Designing a minibinder against a neck protein

An arginine stood out on the surface of the target, a neck protein, offering a positive charge one helical turn from a tryptophan. Nearby lay another helix, with both polar and nonpolar side chains, and a long loop. The starting binder had 65 residues, and its second helix lay across the target's helices while its first reached the loop.

Target sequence: MPATYVTEAELRDALGIGQLYSSASVEDCCQAAENIVKAKLNFNRTPILAHSNEASTGTIYFQYPHPFYVGQVINIEGAGSKFNGNKTITESAEYSVTFAITGNNNTPAPRHDVIPYGYAYGDTYTDYATLDEVREASLMIAVDIWAARQSSNAGGISPDFQPSPYRMGNTLMARVRGLLADHLAPGGQVG

Starting binder: SEERRRLERLERQLLRRRREVARQMRRVRRRPGEPGAYEWLIVLRVFMRWAEEDLAFVRAALAAQ

A model of the two together, with the target as the first chain:
């Protein structure tokens, strides 16, 4: 599913690149910006550490005791195509929920870590893709991520990529936090 | 040719970048609770895909030389 906080067309327009780069490359940037913004927003959601699947049964494992209950329909994101989407809980344990799924068994083992974390949502929250402040923050981050890409059309790739954690500059971070201020997740973002 | 030599330099640069990105992804995954680790992993995955796409383009261009 394409990114909705910032679209390919919107990013191309902001960058002034027309049709120069592949849709996959531009969409990857949009998806990355959207995921970064989502990590800062309040969704009343529970992080997913791992999933397991065997014999048409799926289990999601959480970092914390979860608020979900048997019979509840939850929405799962970022846990892989078999697990993503609406699932009706059939069993619940303190750190996991179980539901029916379709698809091939997980291989080589039933349990796989989810990295980076996925999320499960029990309640419907504001569709953040409709909020101008969320969309503007996403666009600003996408432009910042794109700036790290060196255009092969200019005949060069940036010098040796050296390891340091990605950090938005102080000015960009301040703008993003200002735009998102009314929607920030409680307790801040770790990581 | 001059174009072939340029493409070969680009290929070597992209291979180095891909190796460095992969190394950083492994480092981040060993310490997932560090501040900024989640955002860094997201960006590193994009950098990996971009490097792989660029590398495929350069290799196709080299094959056409």
């Amino acid at each position: 599913m394409p990114a909705t906080y910032v679209t390919e067309a919107e990013l191309r327009d902001a960058l002034g690149i027309g049709q120069l780069y592949s849709s996959a490359s531009v969409e990857d940037c949009c998806q990355a910006a959207e995921n970064i913004v989502k990590a800062k927003l309040n969704f009343n959601r529970t992080p997913i550490l791992a999933h397991s699947n065997e014999a048409s049964t799926g289990t999601i494992y959480f970092q914390y005791p979860h608020p979900f209950y048997v019979g509840q329909v939850i929405n799962i994101e970022g846990a892989g195509s078999k697990f993503n989407g609406n699932k009706t809980i059939t069993e619940s344990a303190e750190y996991s929920v179980t539901f029916a799924i379709t698809g091939n068994n997980n291989t080589p083992a039933p349990r796989h870590d989810v990295i980076p974390y996925g999320y499960a949502y029990g309640d419907t929250y504001t569709d953040y893709a409709t909020l101008d402040e969320v969309r503007e923050a996403s666009l600003m981050i996408a432009v910042d991520i794109w700036a790290a890409r060196q255009s092969s059309n200019a005949g060069g790739i940036s010098p040796d990529f050296q390891p340091s954690p990605y950090r938005m500059g102080n000015t960009l971070m301040a703008r993003v936090r200002g735009l998102l201020a009314d929607h920030l997740a409680p307790g801040g973002q770790v990581g | 040719s001059e174009e072939r030599r340029r493409l070969e330099r680009l290929e070597r640069q992209l291979l180095r970048r891909r190796r460095e990105v992969a190394r950083q992804m492994r480092r981040v995954r060993r310490r997932p609770g560090e501040p900024g680790a989640y955002e860094w992993l997201i960006v590193l995955r994009v950098f990996m895909r971009w490097a792989e796409e660029d590398l495929a383009f350069v290799r196709a261009a080299l094959a056409a030389q």

All structures and outcomes below are model predictions, and none has been checked by experiment. Each candidate was made from the parent sequence, meaning the best design up to that point, and compared with it. Mutated positions always belong to the binder.

The first candidate changed Q to V at position 13, E to D at position 20 and D to W at position 54. Q13 and E20 had only grazed the target loop, while D54 formed a salt bridge with target R149. It ranked far lower, and the model could not place it reliably. Trading a charge partner for a bulky ring was a plausible cause.

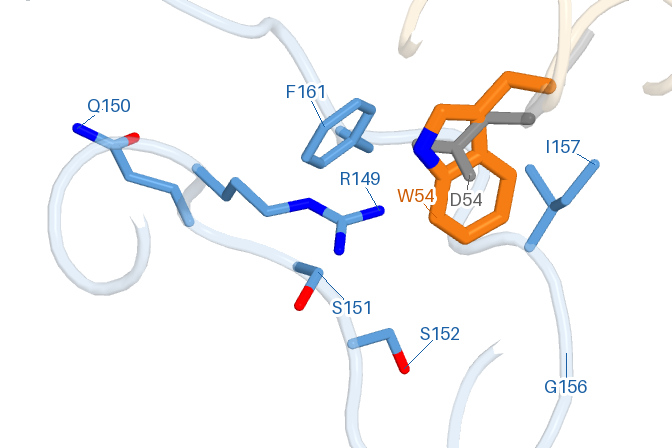
D to W at position 54, with the old side chain gray, the new one orange and target residues including R149, S152 and I157 blue. Here and below, any dashes link polar atoms that lie close in one sampled model; only those that persist from model to model count as bonds in the text.

Next came L to K at position 10, R to Q at position 16 and E to N at position 34. Only L10 had a steady contact, with target I157. Predicted binding was about the same, and the parent sequence stayed. The binder shifted, and both positions 10 and 14 let go of I157, suggesting that this packing contributed little.

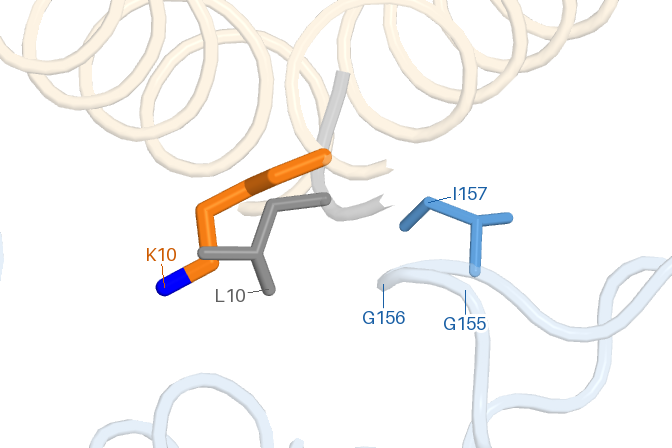
L to K at position 10, beside target G155, G156 and I157.

The third candidate altered the second helix, with F to L at position 47 and W to H at position 50. F47 had rested on target A148 and F161. W50 had hydrogen bonded to the backbone of target S25 and touched S25, C29, I145, W146 and R149. The pair was predicted to improve binding and was carried forward. L47 still met target A148, while H50 kept the backbone bond and added one to the S25 side chain. In the shifted pose, binder E53 gained a salt bridge with target R149. Smaller side chains may have let the helix settle better, though neither mutation was tested alone.

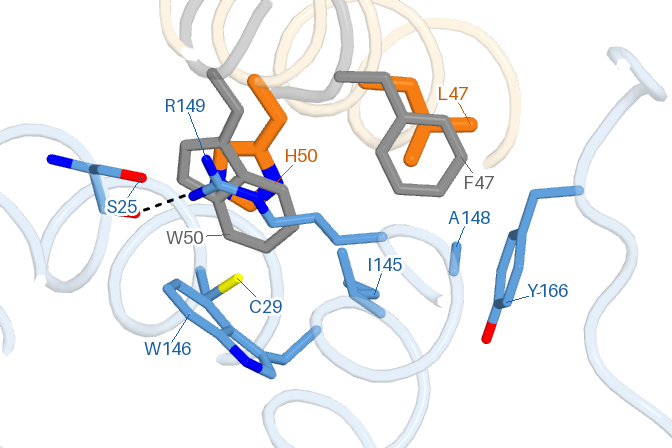
W to H at position 50 and F to L at position 47, with target S25, W146, A148 and R149.

A single mutation followed, I to P at position 42, where isoleucine had lain against target A32 and I36. By the model, this candidate was far less likely to bind, and no dependable pose emerged. Proline probably removed useful nonpolar packing and, lacking a backbone amide hydrogen, disturbed the helix where it met the target.

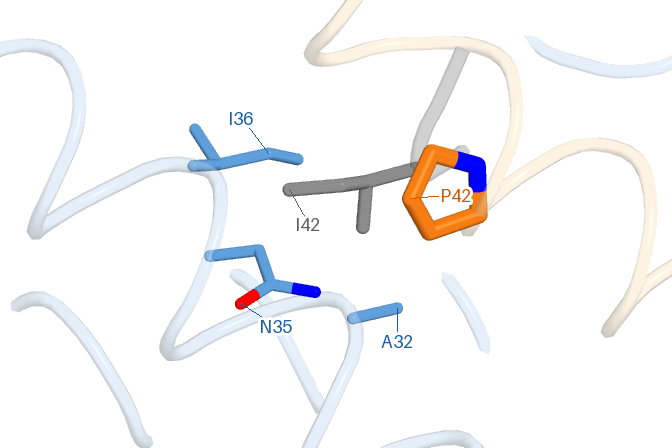
I to P at position 42, facing target A32, N35 and I36.

The fifth candidate paired Q to L at position 13 with V to K at position 46. Q13 had brushed target S158 and P159, and V46 had sat against target D28 and I145. These mutations were expected to hurt greatly, leaving no credible arrangement of the complex. Although lysine might have paired with D28, a long charged chain may not have fitted the space valine occupied.

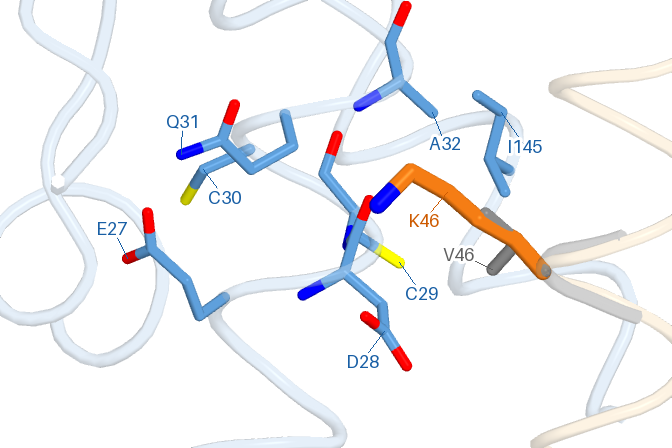
V to K at position 46, overlaid on the parent's pose near target D28, A32 and I145.

Then came H to Y at position 50 alone. Histidine had bonded to both the backbone and side chain of target S25 while touching W146 and R149. The candidate ranked far lower. Tyrosine kept the packing and the backbone bond but lost the side chain bond, and binder E53 lost its hydrogen bond to target S22. The site seemed to prefer a compact polar ring to either tyrosine or tryptophan.

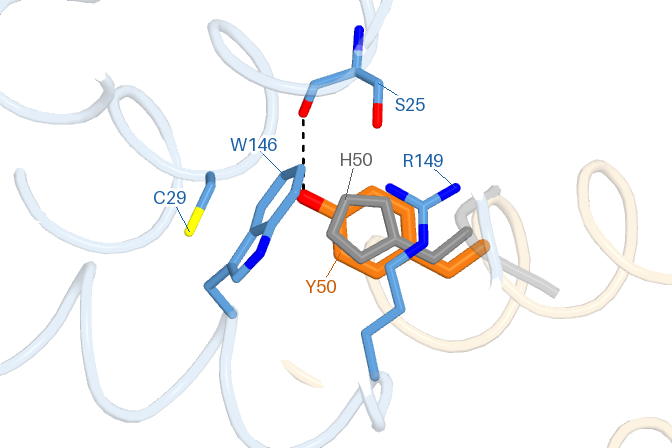
H to Y at position 50, among target S25, C29, W146 and R149.

The seventh candidate carried L to Q at position 10, R to N at position 17 and E to D at position 53. L10 had touched target I157, R17 had reached target A148, F161 and P163, and E53 had bonded with target S22, S25 and R149. It was predicted to bind much worse. N17 found hydrogen bonds to target S152 and N153, but Q10 lost contact and D53 scarcely reached S25. Aspartate has glutamate's charge but is one carbon shorter, perhaps too short for this polar network.

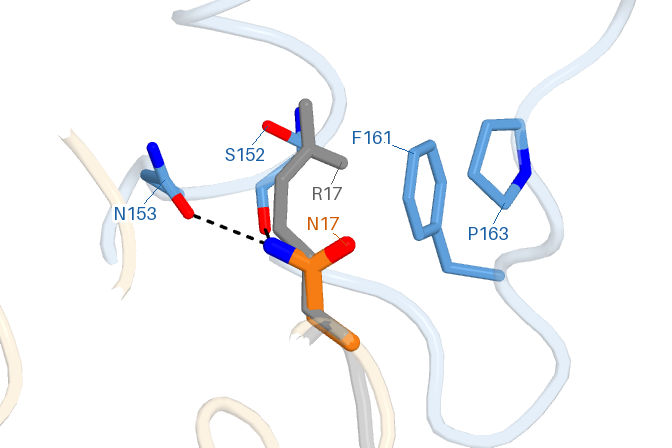
R to N at position 17, with the old binder overlaid on the new pose near target S152, N153 and F161.

Another candidate combined R to L at position 16, I to L at position 42 and R to Q at position 49. R16 had no steady partner, I42 had met target A32 and I36, and R49 had formed a salt bridge with target D28. The set was predicted to impair binding. L42 lay against target N35 instead, and Q49 only skimmed the surface. The lost charge pair or leucine's different branching could have been responsible.

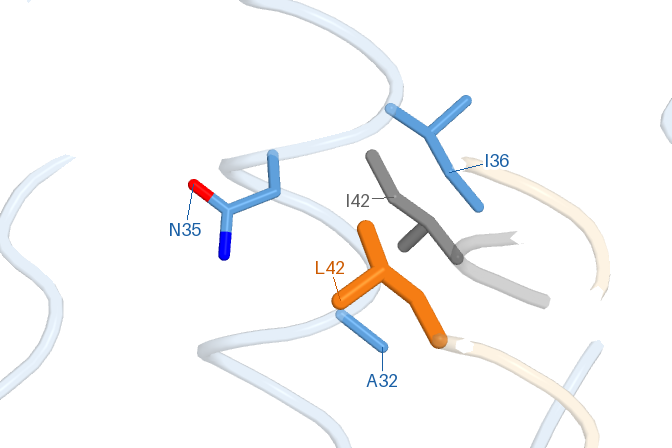
I to L at position 42, with target A32, N35 and I36.

The ninth candidate changed R to I at position 17, E to L at position 39 and L to D at position 47. R17 had lain along the target loop, E39 had touched target I36 and paired with K40, and L47 had covered target A148. It ranked far lower, with no trustworthy pose. Likely costs included breaking the salt bridge and pressing a carboxylate onto a nonpolar patch.

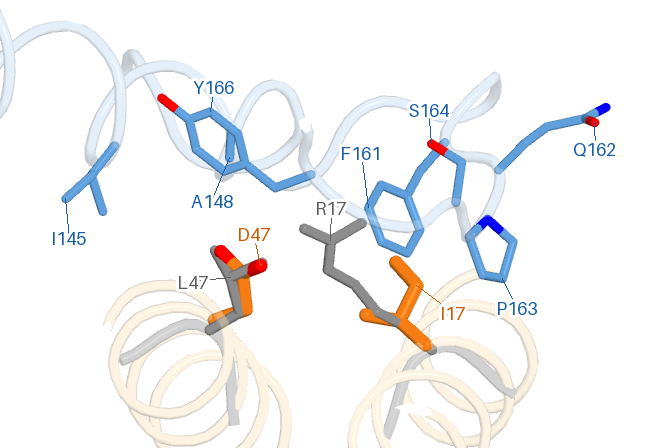
R to I at position 17 and L to D at position 47, overlaid on the parent's pose near target A148, F161 and P163.

The next mutations were E to D at position 34, Y to P at position 38 and R to P at position 45. Y38 had touched target A39, while E34, in the binder's loop, and R45 had no lasting contacts. This candidate ranked higher and became the parent sequence. None of the new residues held on to the target, and binder V46 lost its contact with target I145. The contacts did not explain the gain, which came despite proline's usual cost in a helix.

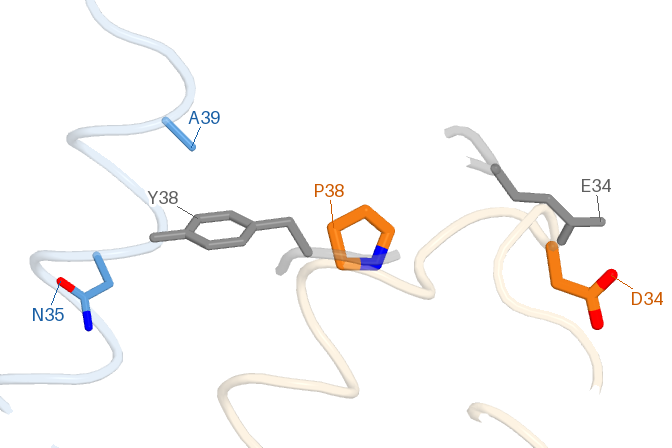
Y to P at position 38 and E to D at position 34, with target N35 and A39.

The eleventh candidate joined I to E at position 42 with H to W at position 50. I42 had nestled among target A32, N35 and I36, and H50 had bonded to target S25. Binding became far less likely, by the model, which found no convincing placement. Tryptophan had been accommodated in the starting design, so the charge at position 42 was the stronger suspect.

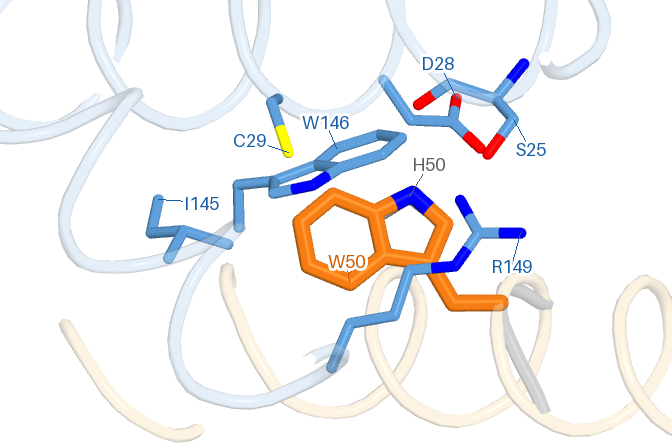
H to W at position 50, overlaid on the parent's pose near target S25, W146 and R149.

After that came L to V at position 14, E to D at position 39 and V to D at position 43. L14 had met target I157, E39 target I36 and K40, and V43 target I145 and Y166. Predicted binding was much worse, and the pose was unresolved. Aspartate at position 43 probably paid heavily for shedding water against hydrophobic neighbors, and the shorter acid at position 39 may have missed K40.

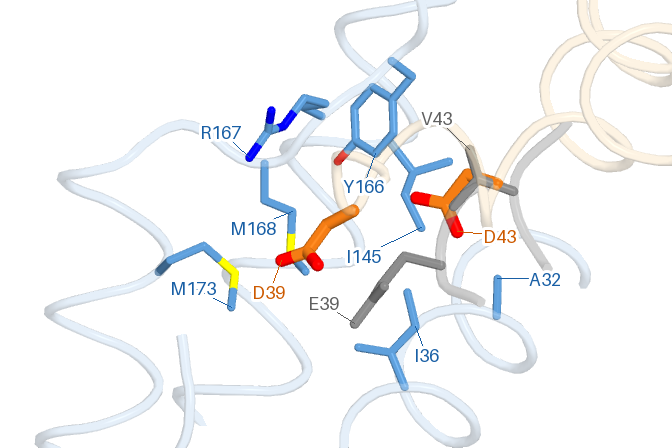
V to D at position 43 and E to D at position 39, overlaid on the parent's pose near target I36, I145 and Y166.

The thirteenth candidate had L to D at position 14, I to V at position 42 and D to L at position 54. L14 and D54 had touched target I157, D54 had also paired with target R149, and I42 had covered the patch around target I36. It ranked far lower and could not be placed with confidence. Losing the salt bridge and trimming the nonpolar packing may both have mattered.

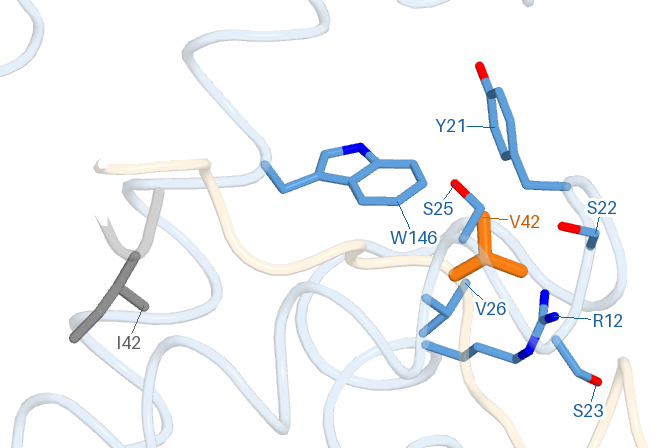
I to V at position 42, overlaid on the parent's pose, with target residues including Y21, S22, S25 and W146.

The following candidate changed only W to E at position 40, where tryptophan had leaned on target P165, Y166 and R167. The mutation was expected to help, and it was kept. E40 made just glancing contact with Y166 and R167, but the binder shifted and its Q24 gained a hydrogen bond to the backbone of target Y166. Binder H50 lost its bond to the target S25 side chain, so that bond was apparently dispensable. Removing the large ring may have let the loop sit better, perhaps aided by attraction between glutamate and target R167.

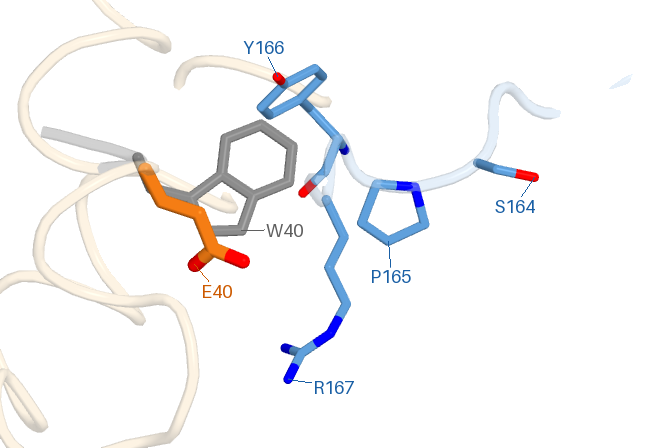
W to E at position 40, beside target S164, P165, Y166 and R167.

The fifteenth candidate brought L to Q at position 14, V to F at position 43 and H to Y at position 50. L14 had grazed target S152, V43 had touched target I145 and Y166, and H50 had sat among target S25, W146 and R149. It was predicted to bind worse. F43 added contacts with target I36 and M168, and Y50 a bond to the backbone of target C29. However, binder Q24 and E53 lost hydrogen bonds, and binder R27 and E53 came near the like charges of target R167 and D28. The added bulk may have upset the surrounding polar contacts.

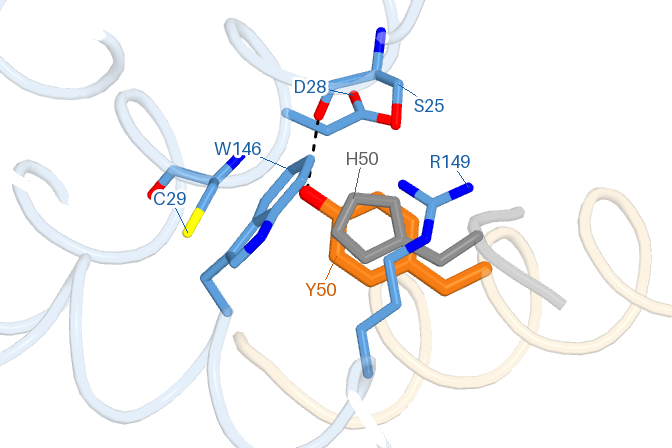
H to Y at position 50, with target S25, D28, C29, W146 and R149.

Next was R to V at position 27, where arginine had lightly touched target P165. The ranking hardly moved, and the parent sequence was retained. V27 made no steady contact. The first helix gained packing on target S164 and P165, while binder Q24 lost its bond to target Y166 and binder L47 its contact there. These changes may have cancelled out.

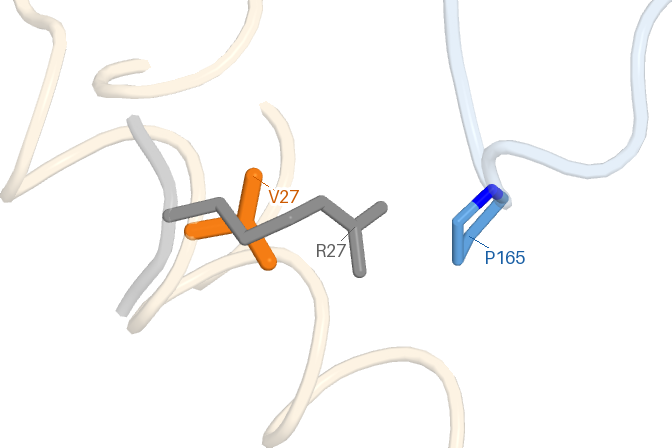
R to V at position 27, near target P165.

The seventeenth candidate changed E to M at position 20 and P to Q at position 35. E20 had skimmed target P163 and P165, and P35 had no steady partner. It ranked lower. Methionine settled against target Q162 and P165, but the Q24 bond and L47 contact with target Y166 were again lost. Since those losses had been tolerated before, loosening the binder's loop by removing proline may also have contributed.

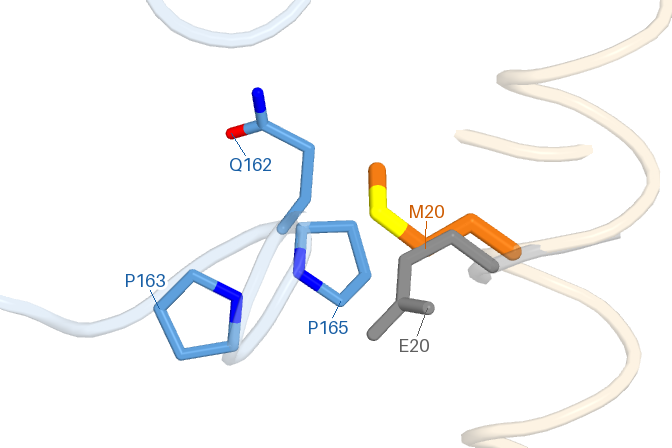
E to M at position 20, with target Q162, P163 and P165.

The eighteenth candidate combined V to K at position 46, E to L at position 53 and D to N at position 54. V46 had rested on target D28, both acids had paired with target R149, and E53 had also bonded to target S22 and S25. The mutations were predicted to impair binding severely, and no reliable pose remained. Probably R149 was left without charge partners, while lysine again fitted poorly.

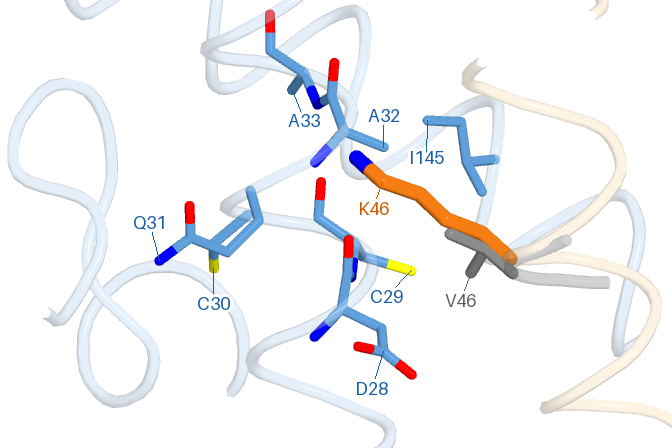
V to K at position 46, overlaid on the parent's pose near target D28, C29, A32 and I145.

The best design was therefore the fourteenth candidate, which ranked far higher than the start and had a confidently predicted interface. Its new residues were D34, P38, E40, P45, L47 and H50.

Final binder: SEERRRLERLERQLLRRRREVARQMRRVRRRPGDPGAPEELIVLPVLMRHAEEDLAFVRAALAAQ

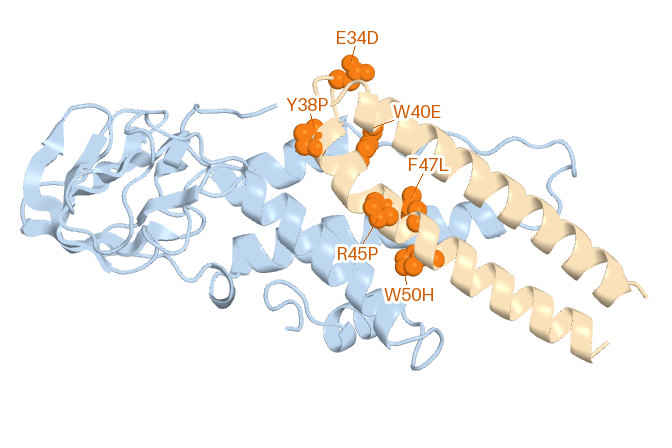
The whole final complex, with the target pale blue, the binder pale orange and side chains that differ from the start as orange spheres.

Overall, the predictions favored a second helix with a nonpolar stripe of modest size: I42 against target A32, N35 and I36, V43 against target I145 and Y166, V46 against target D28, and L47 against target A148 and Y166. Around it they favored complementary charges, with E39 for target K40, R49 for target D28, and E53 and D54 for target R149. Position 50 was best served by histidine beside target S25 and W146, and position 40 by glutamate rather than tryptophan. On the first helix, R16, R17 and Q24 met the target loop from P163 to Y166.

The predictions argued against proline at position 42 and larger rings at position 50. With less certainty, because the mutations came in groups, they also argued against putting charges in the nonpolar stripe and against shortening or neutralizing the side chains that formed salt bridges.